How can a small helical protein grip a surface of histidines, aromatic rings and exposed backbone? Such groups can accept both nonpolar packing and hydrogen bonds, but any polar atom covered without a partner costs energy. The surface here belongs to a Nocardioides protein containing an HNH endonuclease signature motif. All structures and effects on binding are computed predictions, not measurements.

Target, possibly one domain of the protein: IDLNEHRWNHGHDPTPLLREQVNLTHPTCVFSHCTRPSRSCDADHIIEHDQGGPTCSCNLAPLCRHHHRLKTHGGWTYQRTAARVFRWTSPHGHMYINDLTHQRHT

Starting minibinder, 92 residues: DRRRRYRKKFRRFREYSEKLSPSKKKKMNKKMRELLEDFLMMFPDDDPFPEFWKNFENKDVFEVMFKMLTPMKEGFFDFLEQLFQQLEEIIQ

The predicted pose of the binder on its target:
Amino acid sequence: IDLNEHRWNHGHDPTPLLREQVNLTHPTCVFSHCTRPSRSCDADHIIEHDQGGPTCSCNLAPLCRHHHRLKTHGGWTYQRTAARVFRWTSPHGHMYINDLTHQRHT
Amino acid sequence: DRRRRYRKKFRRFREYSEKLSPSKKKKMNKKMRELLEDFLMMFPDDDPFPEFWKNFENKDVFEVMFKMLTPMKEGFFDFLEQLFQQLEEIIQ
């Protein structure tokens, strides 16, 4: 799988190939300090699909069930600020940076 | 050990905070409460303190933080570094 290829599909749910690209690109949940394997995570739209966010390799990230619920119900938001850097903002407005640039794939 | 270093850091920060004006001390305590609430959301398996948090404004936040140092997960220390960075911004 070429991880530099921009893959996408029209629907909400990623194809198996797109999901595999997401899992290989981000080996773990992208919330700060989480180590849950991406294969155990939901593929989350960084920009929500209902808000025009594409189902593509650049707009999907793995979130474990707990951190996915923080985004959905807990008032937490996040954005991708670089290829493997994510900024999480709490409901109080406090920011937490998750820099995964040097995460290993072994 | 890393826990001992953070205990010293909290103690020094607490001593400095006692020298702050009442207005700055209130702002600091509010920020610490917000950051602790963020922490509790991050790690729900580690949140045992509903009674402890009900009257947070009446509790010594440093004693709460010292108690939370005991059940340490690997990511907690990285969270503490971000916490102290944010608290230093308030003091300045």

Substitutions are always in the binder, and each candidate is made from and compared with the template, the best design so far.

## Candidate 1

Q: Binder Phe39, in helix 2, has no steady target contact. Is Phe39Met predicted to outperform the template?

A: No, it is on par. Methionine makes no steady contact either, which may explain the tolerance, although binder Phe43 now meets target His33.

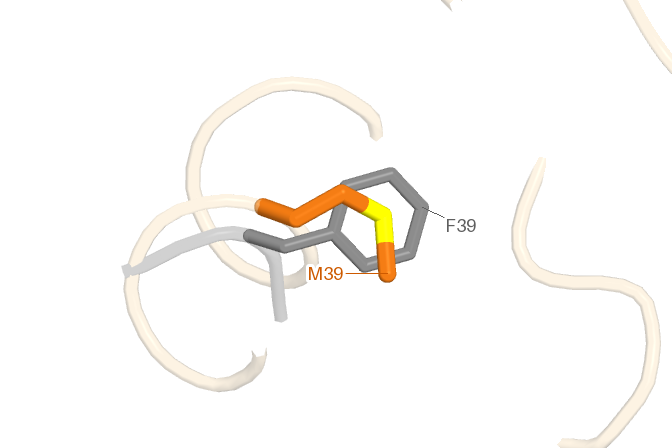
Phe39Met, with no target residue close enough to draw; close-ups show old side chains gray, new ones orange and target residues blue. Only one of the repeated predictions is pictured each time, with dashes for its possible hydrogen bonds; the text counts only contacts that most of the models share.

## Candidate 2

Q: Binder Glu34, in helix 2, rests against target His92 and His94 and hydrogen-bonds to the latter. Is Glu34Val worth pursuing?

A: No, predicted binding is worse. Valine touches both rings but cannot hydrogen-bond through its side chain. Binder Asp38 bonds to target His94 instead, apparently without compensating.

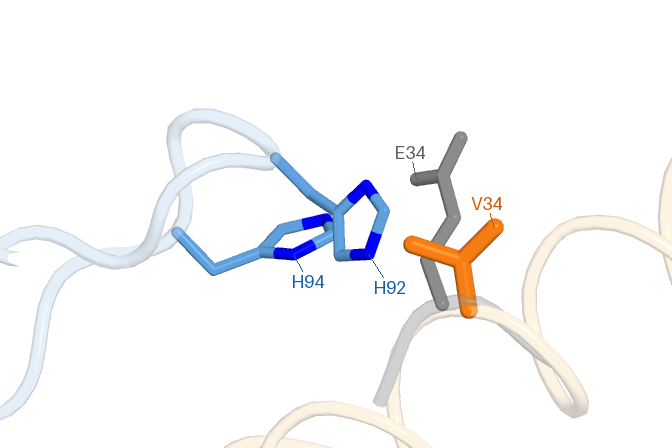
Glu34Val beside target His92 and His94.

## Candidate 3

Q: Binder Met42, in the loop after helix 2, contacts target Phe31, Trp76 and Tyr96, and its backbone bonds to target His66. Is Met42Trp deleterious?

A: No, it is predicted to be neutral. Tryptophan keeps those aromatic partners, adds target His33 and shifts the backbone bond to His67. There seems to be room for a large ring.

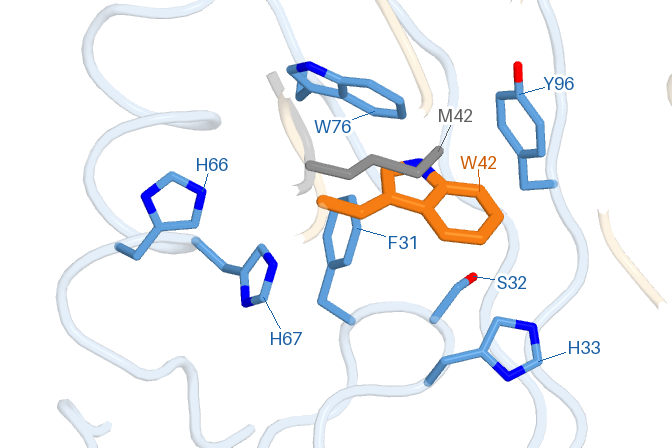
Met42Trp among target Phe31, His33, Trp76 and Tyr96.

## Candidate 4

Q: Binder Asp38, in helix 2, lies against target Trp76 and hydrogen-bonds to Ser90 and Tyr96. What happens with Asp38Tyr?

A: Predicted binding falls sharply, and the binder cannot be placed reliably. A bulky ring probably cannot fit where the short carboxylate serves both hydroxyls.

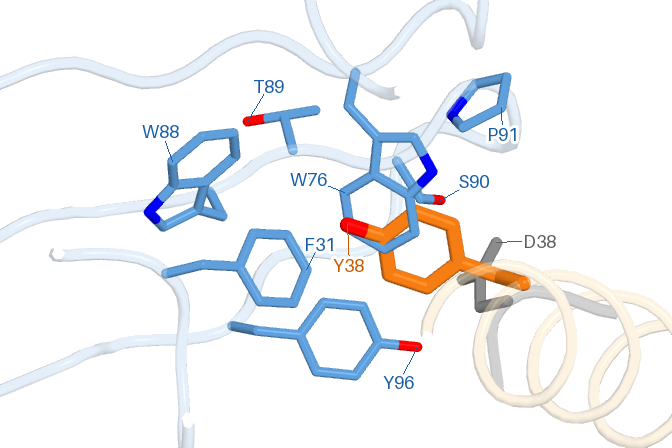
Asp38Tyr, laid onto the earlier design's pose, near target Trp76, Ser90 and Tyr96.

## Candidate 5

Q: Binder Leu35 (helix 2) touches target His94, Met42 sits among the target's aromatics, and Gly75 (helix 5) grazes target His33. What follows from combining Leu35Ala, Met42Leu and Gly75Phe?

A: Reduced predicted binding. Phe75 meets target His33, but Ala35 leaves His94 and only brushes Tyr96, which Leu42 no longer reaches. Lost packing is a plausible cause, though no substitution is isolated.

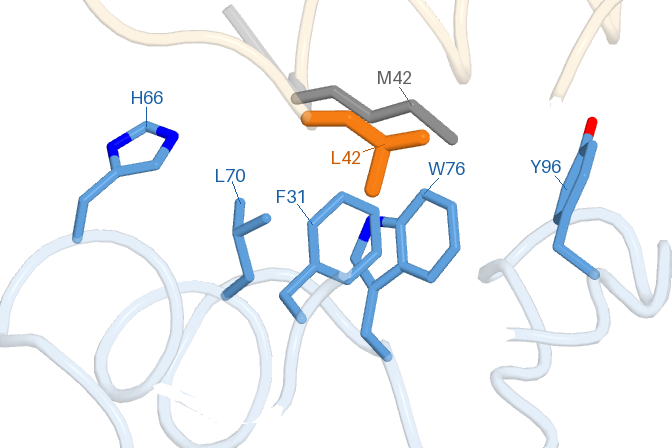
Met42Leu near target Phe31, Trp76 and Tyr96.

## Candidate 6

Q: Binder Leu83, in helix 5, has no steady target contact. Does Leu83Ala bind more tightly or more loosely?

A: More tightly, by prediction, and it becomes the template. Alanine also stays off the target, but binder Gln86 gains a hydrogen bond to target His94. The smaller side chain may let the helix settle differently.

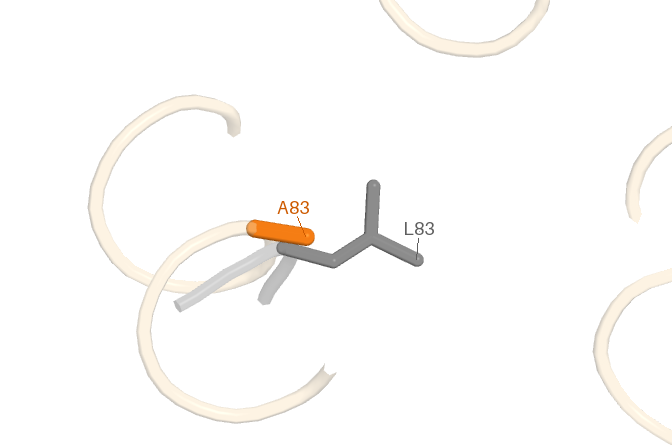
Leu83Ala, with no target residue close enough to draw.

## Candidate 7

Q: Binder Lys31 (helix 2) touches target His94, Met41 (helix 2) contacts target Leu70, Trp76 and Pro91, and Gly75 bonds through its backbone to target His33. Should Lys31Asn, Met41Phe and Gly75His together beat the template?

A: No, they are predicted to underperform. Asn31 hardly reaches target His94, Phe41 keeps only a backbone bond to target His66, and His75 exchanges its bond for packing. Any of these losses could matter.

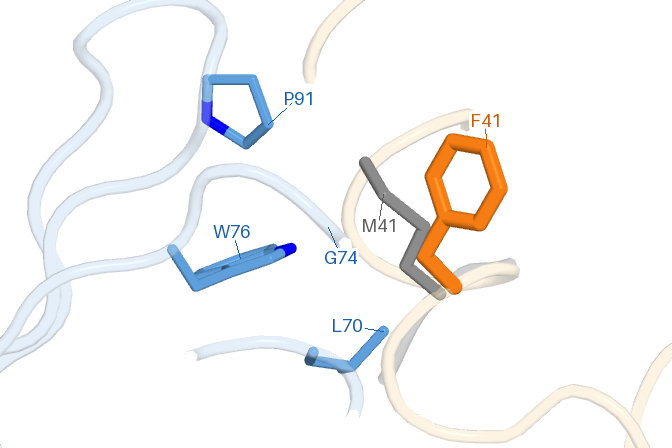
Met41Phe near target Leu70, Trp76 and Pro91.

## Candidate 8

Q: Binder Asp78, in helix 5, leans on target His33. Is Asp78Lys worth pursuing?

A: Not for binding, which is predicted to stay about the same. Lysine has no steady target contact, suggesting that the aspartate's contact contributes little.

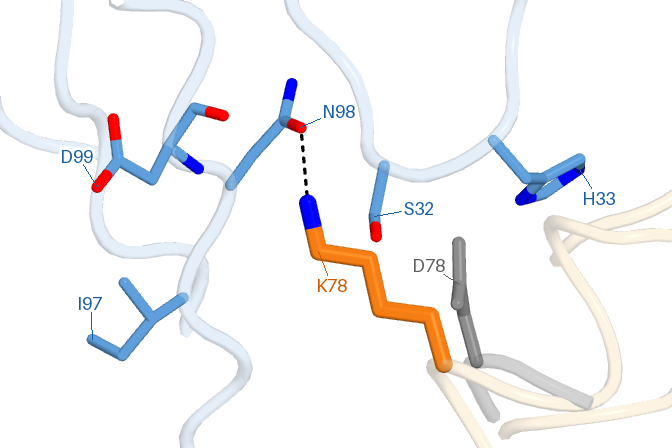
Asp78Lys near target Ser32 and His33.

## Candidate 9

Q: Binder Leu35 rests against target His94. Is Leu35Arg deleterious?

A: Yes, according to the prediction. Arginine keeps that contact and hydrogen-bonds to target Tyr96, but binder Lys31, Phe79 and Gln82 lose contacts with target His94, Tyr96 and Ile97, respectively. The long side chain may disturb its neighbours.

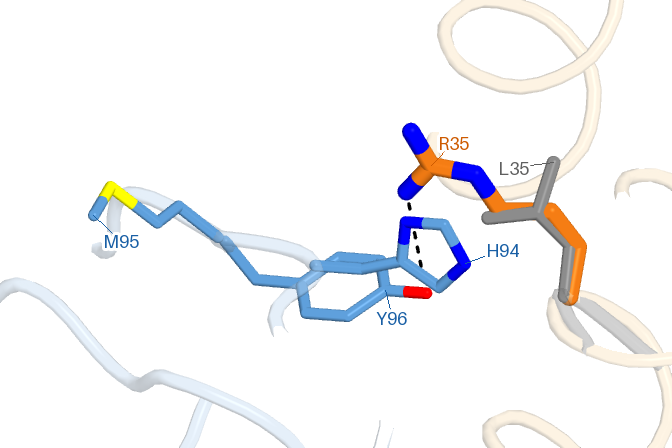
Leu35Arg beside target His94 and Tyr96.

## Candidate 10

Q: Binder Glu34 bonds to target His94. In helix 5, Phe79 touches target Tyr96, and Gln86 bonds to target His94 and the Met95 backbone. What happens with Glu34Val, Phe79Asp and Gln86Leu together?

A: Predicted binding drops steeply. Val34 and Leu86 forfeit those hydrogen bonds, and new ones, including binder Asp79 to target His33, do not appear to compensate. Glu34Val was already unfavorable alone, but the others' shares are unknown.

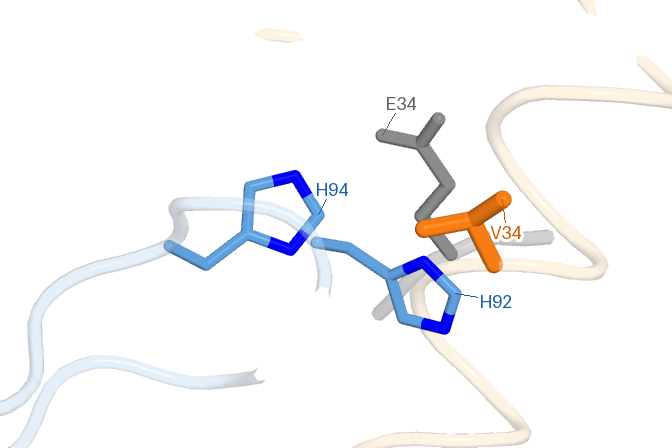
Glu34Val, in this combination, near target His92 and His94.

## Candidate 11

Q: Binder Met41 nestles against target Leu70, Trp76 and Pro91. What is the consequence of Met41Tyr?

A: Weaker predicted binding. Tyrosine misses target Pro91, as phenylalanine did, and binder Gln86 loses its bond to target Met95. Flexible methionine probably follows this surface better than a rigid ring.

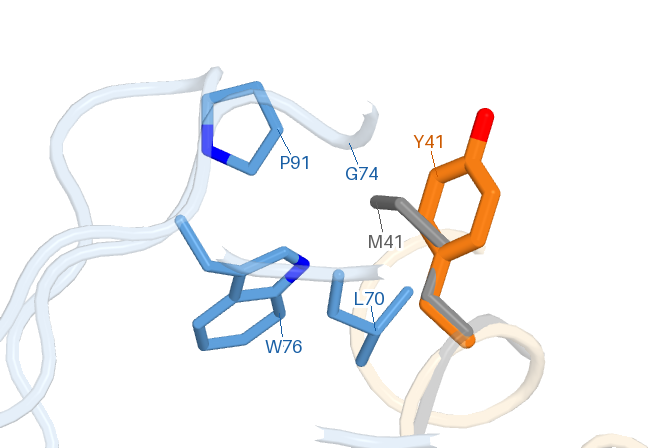
Met41Tyr near target Leu70, Trp76 and Pro91.

## Candidate 12

Q: Binder Leu35 contacts target His94. Is Leu35Trp a tighter or a looser binder?

A: Looser, as modelled. Tryptophan only skims target His94 and Tyr96, and binder Gln86 loses its bond to target Met95. The indole may be too large to seat here.

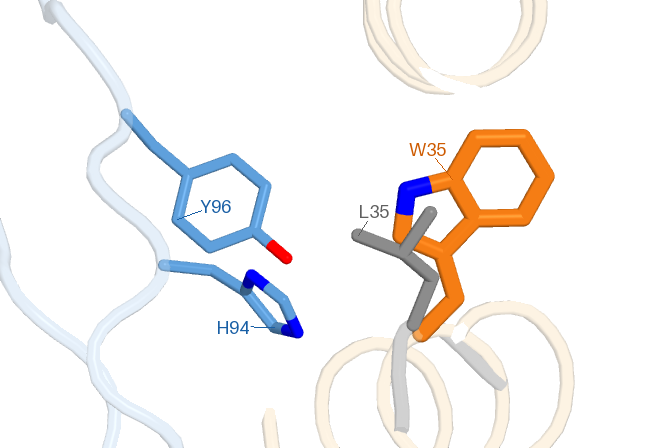
Leu35Trp near target His94 and Tyr96.

## Candidate 13

Q: Binder Arg2 (helix 1) has no steady target contact, Leu35 touches target His94, and Gly75 bonds to target His33. Do Arg2Glu, Leu35His and Gly75Ser together outperform the template?

A: Yes, by prediction, and all three enter the template. His35 contacts target His94 and Tyr96 and hydrogen-bonds to the tyrosine. Ser75 keeps its backbone bond and adds packing, while Glu2 stays off the target. A compact polar ring may fit position 35 where arginine and tryptophan struggle, but the credit cannot be divided.

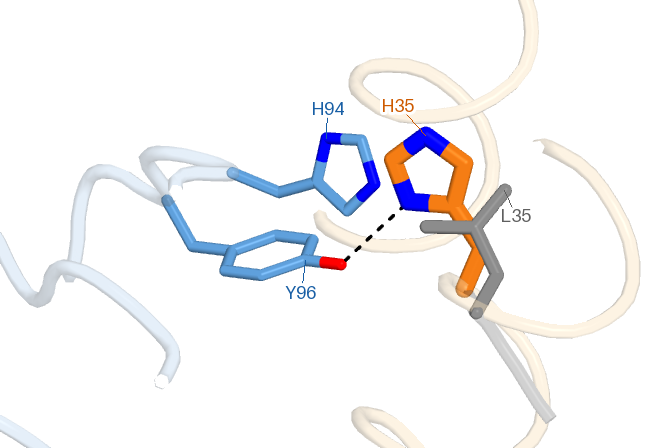
Leu35His beside target His94 and Tyr96.

## Candidate 14

Q: Binder Glu34 still touches target His92 and bonds to His94. Is Glu34Ile worth pursuing?

A: No, predicted binding is far worse. Isoleucine touches both histidines without bonding, and binder Phe39 and Phe79 lose contacts. Binder His35 and Asp38 gain bonds to target His94, yet these seem poor replacements for glutamate's.

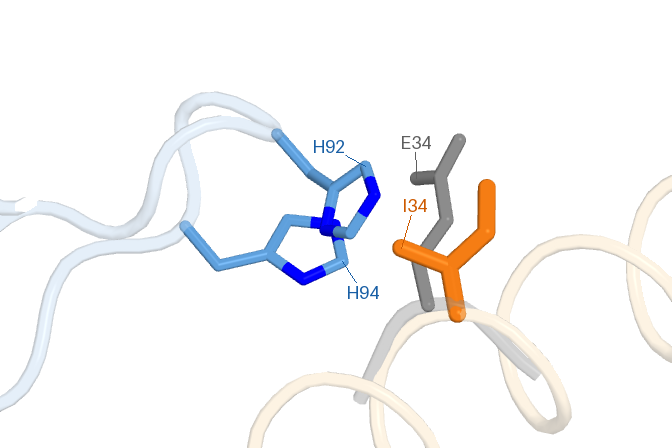
Glu34Ile beside target His92 and His94.

## Candidate 15

Q: Binder Met42 contacts target Phe31, Ser32, Trp76 and Tyr96, Asp78 grazes target His33, and Gln86 bonds to the target's Met95 backbone. Are Met42His, Asp78Leu and Gln86Asn jointly deleterious?

A: Yes, predicted binding weakens. His42 bonds to target His66 and His67 but keeps only Phe31 of its packing partners. Leu78 meets target His33, and the shorter Asn86 loses its bond. The losses at 42 or 86 could be responsible.

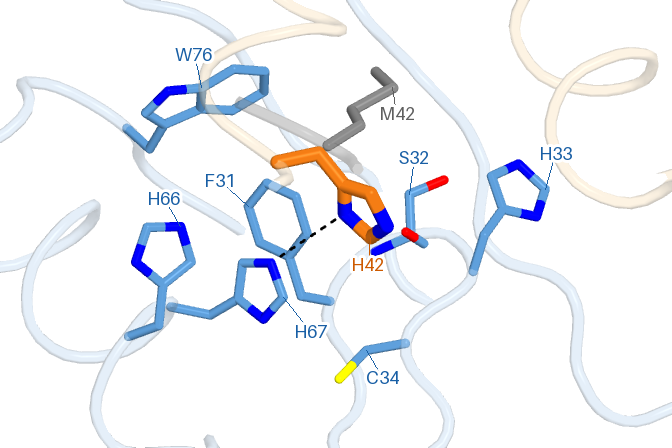
Met42His near target Phe31, His66, His67 and Trp76.

## Candidate 16

Q: Binder Phe79 now spreads across target Ser32, His33, Tyr96, Ile97 and Asn98. What happens with Phe79Val?

A: Predicted binding increases, and this becomes the template. Valine touches only target Tyr96, but binder Met42 and Phe43 reach target His33, and binder Pro44 reaches His66. Removing the ring may let that binder loop settle closer.

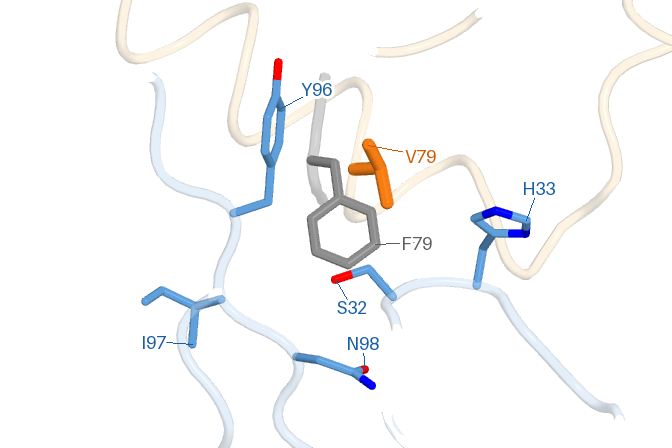
Phe79Val near target His33, Tyr96 and Ile97.

## Candidate 17

Q: Binder Glu34 contacts target His92 and His94, bonding to the latter. What is the consequence of Glu34Leu?

A: Reduced predicted binding. Leucine touches only target His92. Although binder Lys31, His35 and Asp38 gain bonds to target His94, the pattern again suggests that glutamate is the better partner.

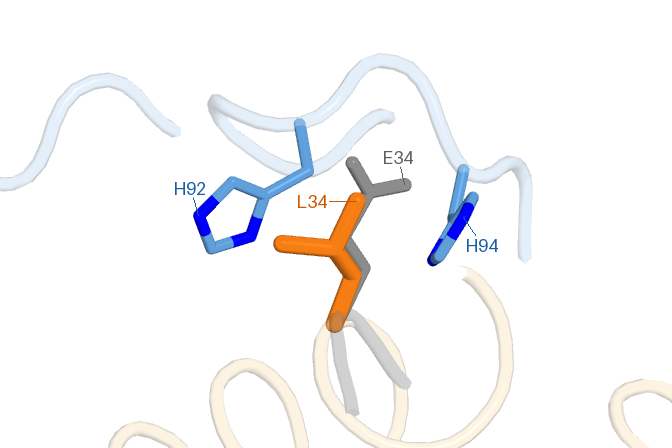
Glu34Leu near target His92 and His94.

## Candidate 18

Q: Binder Glu34 bonds to target His94, while loop residues Phe43 and Pro44 touch target His33 and His66, respectively. Do Glu34Asp, Phe43Gln and Pro44Lys together tighten or loosen binding?

A: They are predicted to loosen it. Asp34 keeps the charge but loses target His94, perhaps for lack of reach. Gln43 trades target His33 for a backbone bond to His66, and Lys44 touches target His66 and His67. The loop substitutions may share the cost.

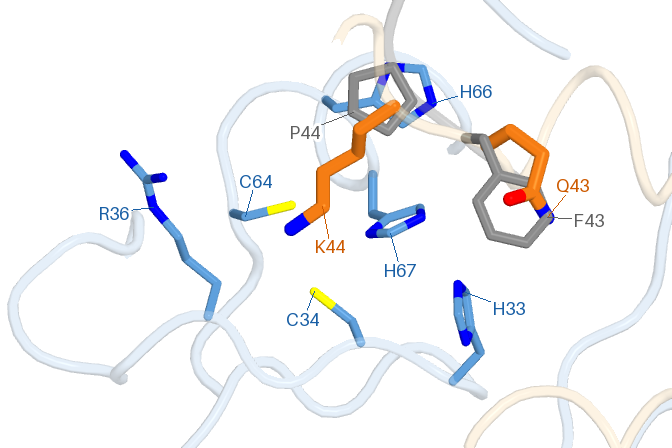
Pro44Lys and Phe43Gln near target His33, His66 and His67.

## Candidate 19

Q: Binder Glu37, in helix 2, touches and hydrogen-bonds to target His92. Is Glu37Lys expected to outperform the template?

A: No, it is on par. Lysine keeps the packing while binder Asp38 picks up a bond to target His92, which may offset the lost one.

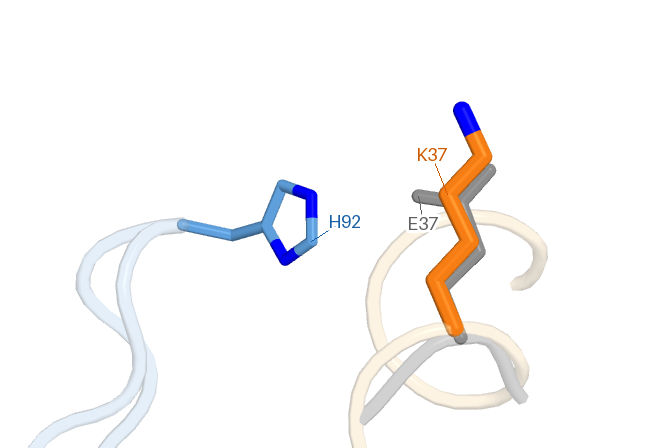
Glu37Lys beside target His92.

## What this target wants

The best design is candidate 16, carrying Arg2Glu, Leu35His, Gly75Ser, Phe79Val and Leu83Ala. It is predicted to bind far better than the start, with a confidently modelled interface.

Final sequence: DERRRYRKKFRRFREYSEKLSPSKKKKMNKKMREHLEDFLMMFPDDDPFPEFWKNFENKDVFEVMFKMLTPMKESFFDVLEQAFQQLEEIIQ

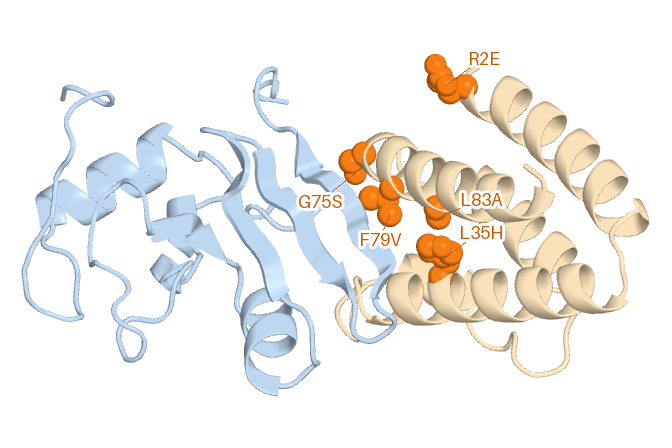
The final complex, with the target pale blue, the binder pale orange and side chains that differ from the start as orange spheres.

On binder helix 2, the predictions favor Glu34 bonding to target His94 and compact Asp38 bonding to target Ser90 and Tyr96. They favor flexible Met41 against target Leu70, Trp76 and Pro91, and methionine or tryptophan at binder position 42 among the target's aromatics. Binder His35 suits target His94 and Tyr96, though it was tested only in combination.

On helix 5, they favor modest side chains, Val79 and Ala83, with Ser75 meeting target His33 and Gln82 and Gln86 bonding to the target backbone. Binder positions 37, 39 and 78 tolerated the single substitutions tried.

The predictions argue against aliphatic residues at binder position 34, tyrosine at 38 or 41, and arginine or tryptophan at 35. Side chains that fit without unseating their neighbours appear to matter more than extra contacts.